User: The target is a nucleoside triphosphate pyrophosphatase from Bacteroidales: MPLYLARLKSDAYPHPLAPHEILLTADTVVVSEGAVLGKPRDRDDAAAMLRRLSGATHTVVSGVTLRTAERSRSFGARTDVRFRPLAGEEIAYYLDTFRPYDKAGSYGIQEWIGYAAIERIEGSFYNVMGLPVQKLYVELNEFLG

The starting design is a 73-residue minibinder: RRRRALRRLAVRLGGSFYGFSRDPDSITAIVRAPSPADLRPALERFLRIFAPVRLAPADEDDEAILRRIERVQ

The two are predicted to dock like this:
Amino acid sequence: MPLYLARLKSDAYPHPLAPHEILLTADTVVVSEGAVLGKPRDRDDAAAMLRRLSGATHTVVSGVTLRTAERSRSFGARTDVRFRPLAGEEIAYYLDTFRPYDKAGSYGIQEWIGYAAIERIEGSFYNVMGLPVQKLYVELNEFLG
Amino acid sequence: RRRRALRRLAVRLGGSFYGFSRDPDSITAIVRAPSPADLRPALERFLRIFAPVRLAPADEDDEAILRRIERVQ
Repeated sequence: MPLYLARLKSDAYPHPLAPHEILLTADTVVVSEGAVLGKPRDRDDAAAMLRRLSGATHTVVSGVTLRTAERSRSFGARTDVRFRPLAGEEIAYYLDTFRPYDKAGSYGIQEWIGYAAIERIEGSFYNVMGLPVQKLYVELNEFLG
Repeated sequence: RRRRALRRLAVRLGGSFYGFSRDPDSITAIVRAPSPADLRPALERFLRIFAPVRLAPADEDDEAILRRIERVQ
């Protein structure tokens, strides 16, 4: 799904690309137990999301499209993230202090919850932040190569 | 319920232009180099400036973000 969304956004870009331009589009989702978690509707929804992620492993999936006037290339990345169990008061503290309502899954790995609650990641930290920059670096060499 | 407006940041660096959204989970970025030969170095610079933009608080002002980008250049 994120790969399709990134490509759709690339195709829908409302300006033609000049010869010396490149367009990068990316979409990132959080997948928990087979369901996509988006941005929370409100604080109660965010708390429910964090309770769902608590003590479990979820997957962060990104899709990226690179496009020039002449060509296009897409790729994906995934990172598994394991949370330790979270107490209700920890969830409340995080939500009230960091207000992560603009983020899929209701958290940002760079915030307190990342260093206090994430036991393990398998994959790139930056993919969890919303752009798999290590893989992008590799793909860029091939795309422009 | 309050909606966060998507914000775009425009940066000119090393003769290139970079425009991109600041939404954590949905990115559109345009990179405009001075010439085709400069596309690779322009994109390599984009990779270096990505982190300061993504680490910035949602409401940090553009001037502060730009200062951080200048430090990683």

Where does it sit?

Advisor: The binder's third strand and flanking loops pair backbone to backbone with target H20 through T28. Its helix lies against target I22, L131, V133, Y137 and L140, and binder D23 and D25 form salt bridges with target K39. All structures and binding effects here come from prediction, not laboratory measurement.

User: What does A33G do?

Advisor: Predicted binding is sharply reduced. This loop residue, just past the pairing strand, keeps its backbone hydrogen bond to target H20, but binder V31 loses contact with target I22, and binder L47 with target Y137. Glycine's flexibility may loosen the strand's end.

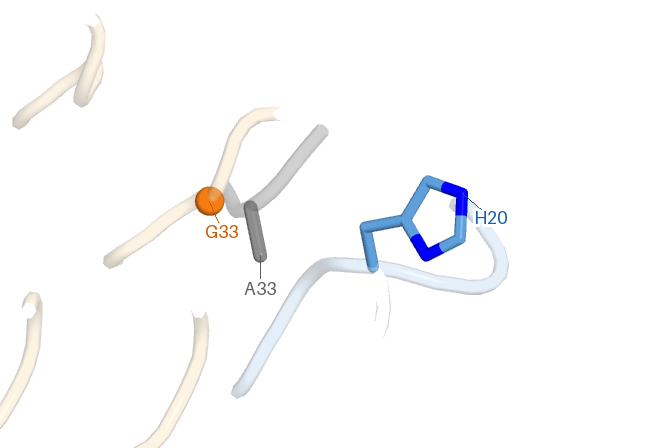
A33G beside target H20, with the old side chain gray, the new one orange and target residues blue. Dashes in these pictures mark polar contacts in a single prediction; the text counts only contacts that most of the models share.

User: And S35L?

Advisor: It is predicted to weaken binding greatly. The loop serine only grazes target H20, yet with leucine the binder has no reliable placement. So faint a contact does not explain the loss.

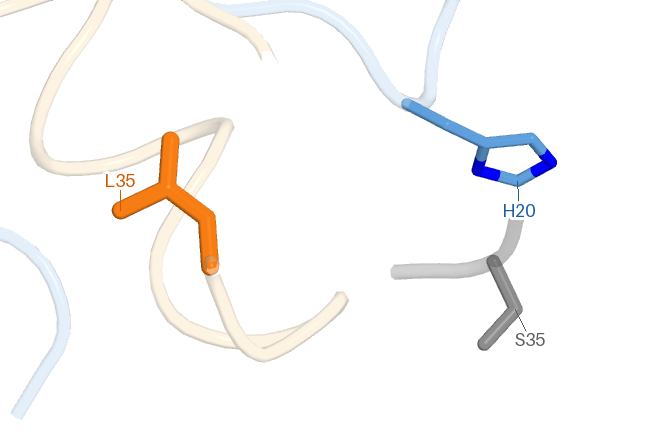
S35L near target H20, overlaid on the earlier pose.

User: How about D25E?

Advisor: Predicted binding is reduced. Glutamate keeps this loop's salt bridge to target K39 and hydrogen bonds to target T28 and A104, and also rests against K39. With nothing lost, the cause is unclear; the shorter acid may simply fit better.

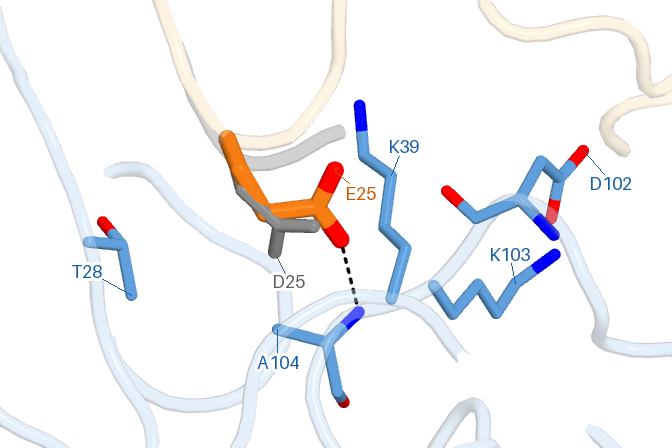
D25E among target T28, K39 and A104.

User: What happens with R7I?

Advisor: Predicted binding is improved, and this variant becomes the working design. Neither side chain at this loop position holds a steady target contact, so the effect is presumably indirect. Binder L6 now meets target Y13, binder L39 trades target E21 for L144, and binder E44 hydrogen-bonds to target Y137.

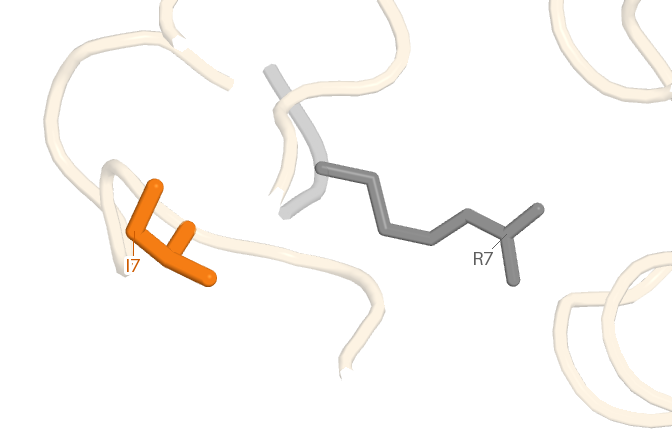
R7I, with the old binder overlaid on the new pose and no target residue close enough to draw.

User: With I7 in place, what about A33V?

Advisor: Predicted binding is heavily reduced. Alanine bonds to the backbone of target H20, while valine leaves the binder's position uncertain. Since glycine also fares poorly, the site may need a residue that is small without being floppy.

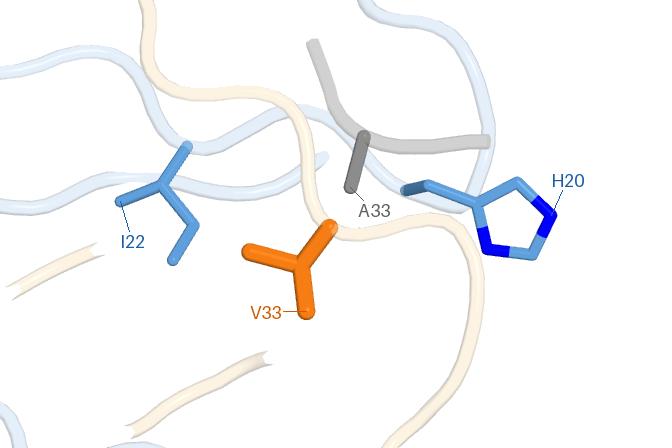
A33V beside target H20 and I22.

User: What does I30W/L39Y/R40N give?

Advisor: The combination is predicted to weaken binding severely, and no dependable complex emerges. In the working design, strand residue I30 lies against target E21 and L23, helix residues L39 and R40 touch target L144, and R40 hydrogen-bonds to target N141. The aromatics may crowd the interface, or asparagine may fall short, but their effects cannot be separated.

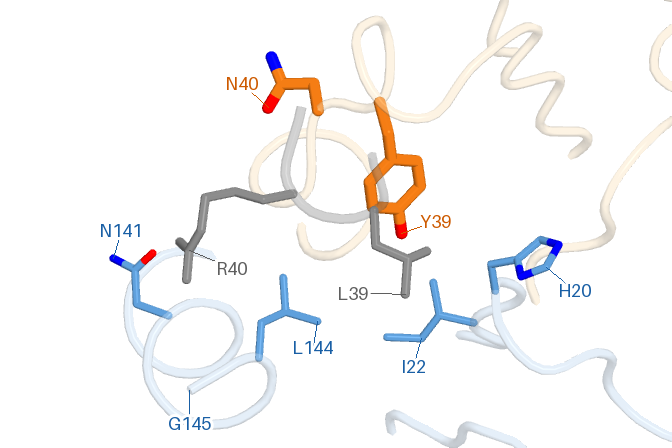
R40N and L39Y near target I22, N141 and L144, overlaid on the earlier pose.

User: And D23N/L39V/R54Q?

Advisor: Predicted binding is reduced. In the loop, N23 replaces the salt bridge to target K39 with a hydrogen bond. In the helix, V39 touches target H20, I22 and L144, while Q54 bonds to the backbone of target M129, a residue the arginine leaned against. Losing the charge pair is a plausible cost, though it is not isolated.

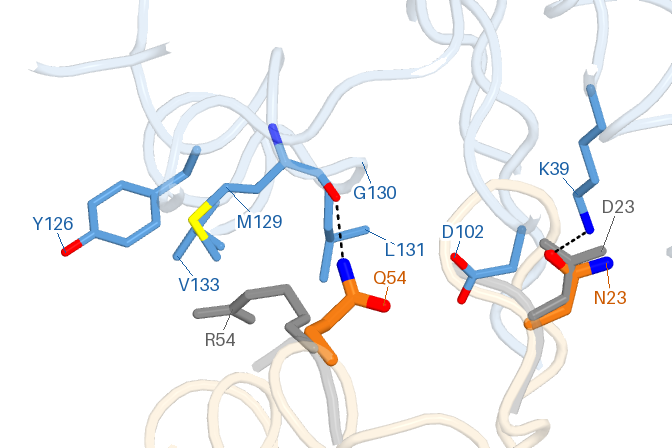
R54Q and D23N with target M129 and K39.

User: How does L6E/A33S/R40D fare?

Advisor: Predicted binding is greatly reduced, with no trustworthy placement. The changes put acids where binder L6 meets target Y13 and binder R40 meets target N141 and L144, and they disturb the sensitive A33. Any of the three could be responsible.

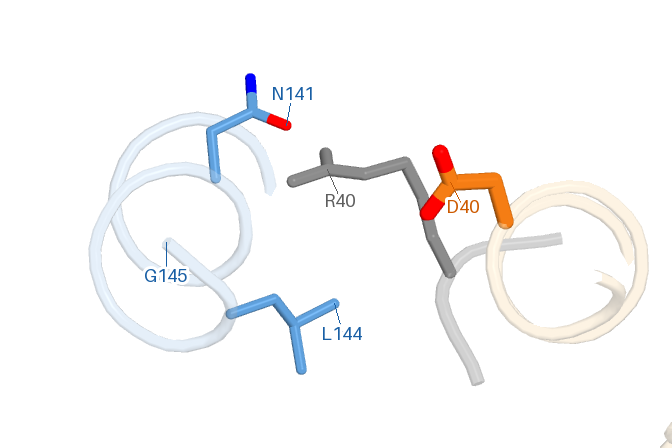
R40D near target N141 and L144, overlaid on the earlier pose.

User: What about L55N?

Advisor: Predicted binding is essentially unchanged, so the working design keeps leucine. This helix residue gives up contact with target M129 but stays against target Q110 and gains a hydrogen bond to it. The polar contact may offset the lost nonpolar one.

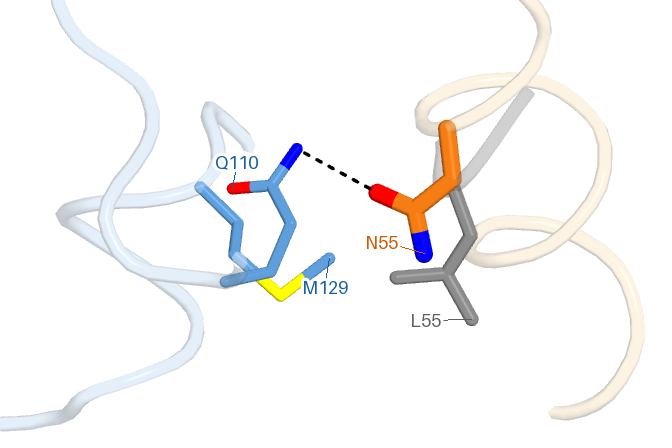
L55N with target Q110 and M129.

User: And D23T/I27V/L43I?

Advisor: This variant is predicted to weaken binding. T23 loses the salt bridge to target K39. V27 keeps its strand pairing with target A26 but loses side-chain contact with A26 and L131, plus a hydrogen bond to target K9. In the helix, I43 still touches target I22, L140 and L144, though neighbouring E44 lets go of target Y137. No single change can be blamed.

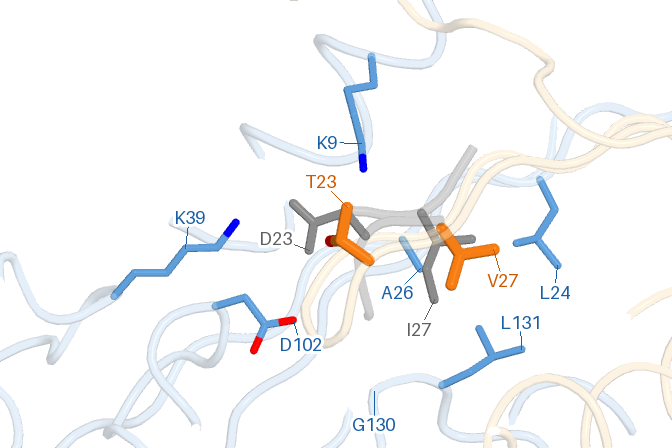
I27V and D23T with target K9, A26, K39 and L131.

User: What does S35R do?

Advisor: It leaves predicted binding about the same and is not kept. Like serine, arginine only brushes target H20. Size alone therefore cannot explain the leucine result; this loop may prefer a polar residue.

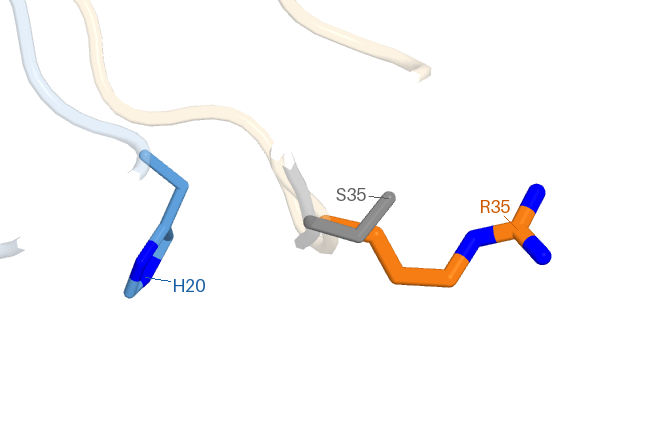
S35R near target H20.

User: How about I27V/I30L/R54A?

Advisor: Predicted binding is effectively unchanged, and the working design stays. V27 sheds the same contacts as before, L30 still covers target E21 and L23, and A54 loses target M129. Binder F46 gains contact with target L131, perhaps compensating. Valine at 27 and the loss of R54 seem tolerable here, which shifts suspicion in the earlier variants toward their other changes, including those at D23.

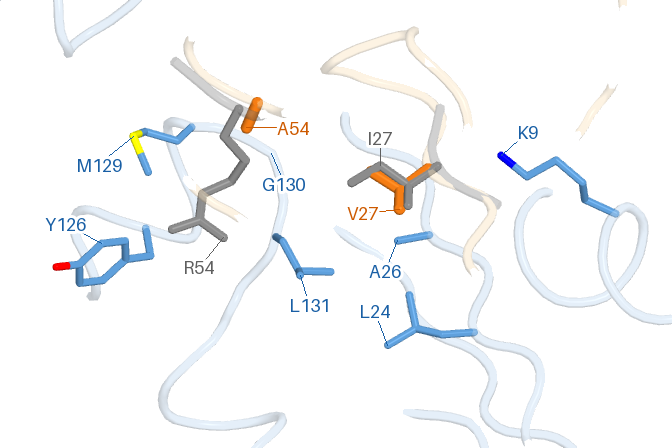
I27V and R54A with target A26, M129 and L131.

User: And L39A?

Advisor: Predicted binding is drastically reduced, and the binder has no settled position. Leucine reaches from the helix to target L144. Alanine probably leaves a nonpolar gap that valine, which kept the binder docked, can partly fill.

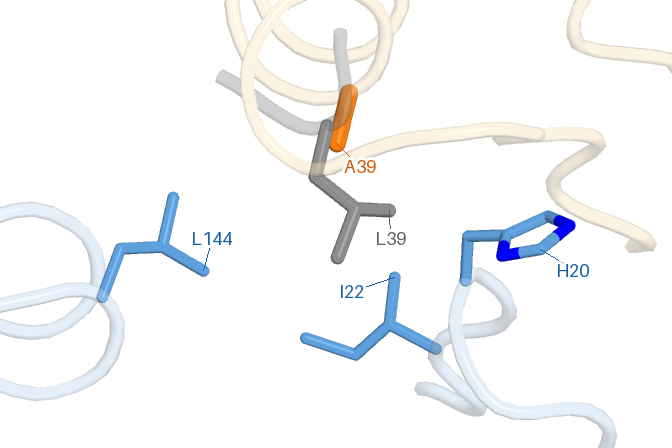
L39A near target H20, I22 and L144, overlaid on the earlier pose.

User: What comes of A29I/A33S/L39V?

Advisor: Together they are predicted to weaken binding markedly, leaving the complex poorly defined. Binder A29 and A33 pair with the backbones of target L24 and H20, and larger side chains may disturb that pairing. V39 has appeared in a docked variant, so it is less likely to be the sole cause.

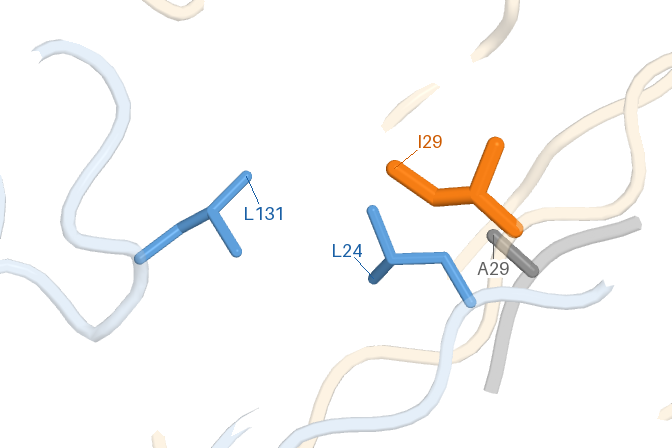
A29I beside target L24 and L131.

User: What about I30L alone?

Advisor: Predicted binding is about unchanged, so isoleucine stays. Leucine lies against the same target residues, E21 and L23, suggesting that either nonpolar shape serves, even though a few contacts elsewhere drop away.

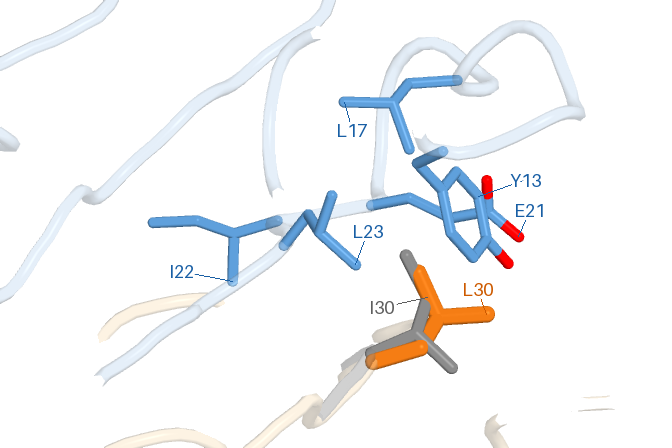
I30L with target E21 and L23.

User: And L6R/I27R/L43I?

Advisor: Predicted binding is reduced by a wide margin, with no credible docking. Binder L6 normally meets target Y13, and L43 meets target I22, L140 and L144. Arginine at 27 would bring a charge to the nonpolar patch of target A26 and L131, near positive K9. That is a likely strain, but the other changes may contribute.

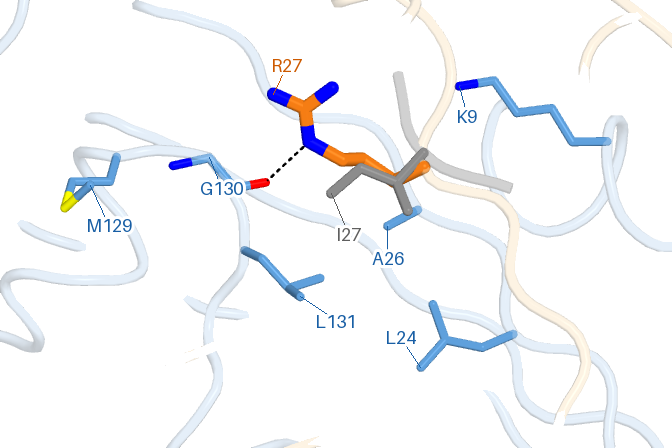
I27R among target K9, A26 and L131.

User: What does A5G/L13V/F50H do?

Advisor: It is predicted to strengthen binding and becomes the working design. Binder positions 5, in a loop, and 13, in the first strand, have no steady target contact before or after. In the helix, H50 only skims target L131, which phenylalanine pressed against, and binder R54 now rests there. Several loop contacts disappear, so the contacts do not readily explain the gain, and no one change earns the credit.

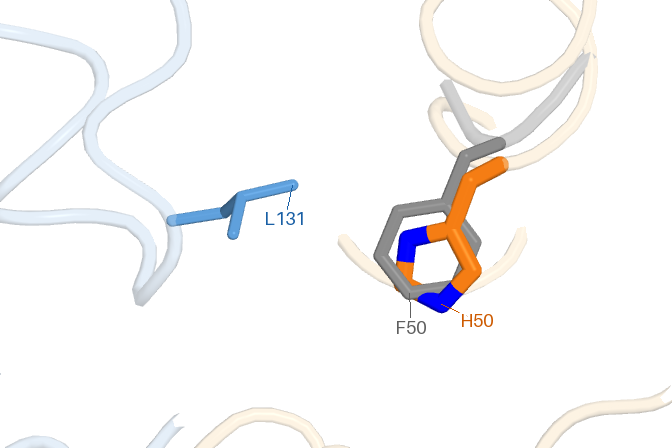
F50H beside target L131.

User: Which design is best overall?

Advisor: The one carrying A5G/R7I/L13V/F50H: RRRRGLIRLAVRVGGSFYGFSRDPDSITAIVRAPSPADLRPALERFLRIHAPVRLAPADEDDEAILRRIERVQ

Its predicted binding is greatly improved over the start, and its interface is modelled with confidence.

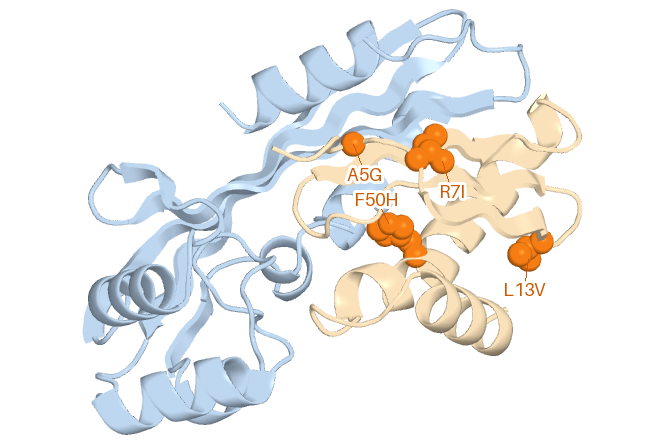
The final complex, with the target pale blue, the binder pale orange and side chains that differ from the start as orange spheres.

User: What does this target want from a binder?

Advisor: The predictions favor backbone pairing of binder residues 25, 27, 29, 31 and 33 with target T28, A26, L24, I22 and H20. They favor alanine at 33 and perhaps 29, and medium nonpolar side chains at 27 and 30. Near target K39, aspartate is preferred at 25 and probably at 23.

On the helix, leucines at 39, 43 and 47 cover the nonpolar surface from target I22 to V133, L140 and L144. R40 reaches target N141, though it is never changed alone. Positions 54 and 55 appear more forgiving, and residues without target contact, such as 7, can still matter.

The predictions argue against glycine or valine at 33, leucine at 35, alanine at 39 and glutamate at 25. On evidence from combined changes only, they also discourage a charge at 27, large aromatics at 30 and 39, and short polar or acidic residues at 40.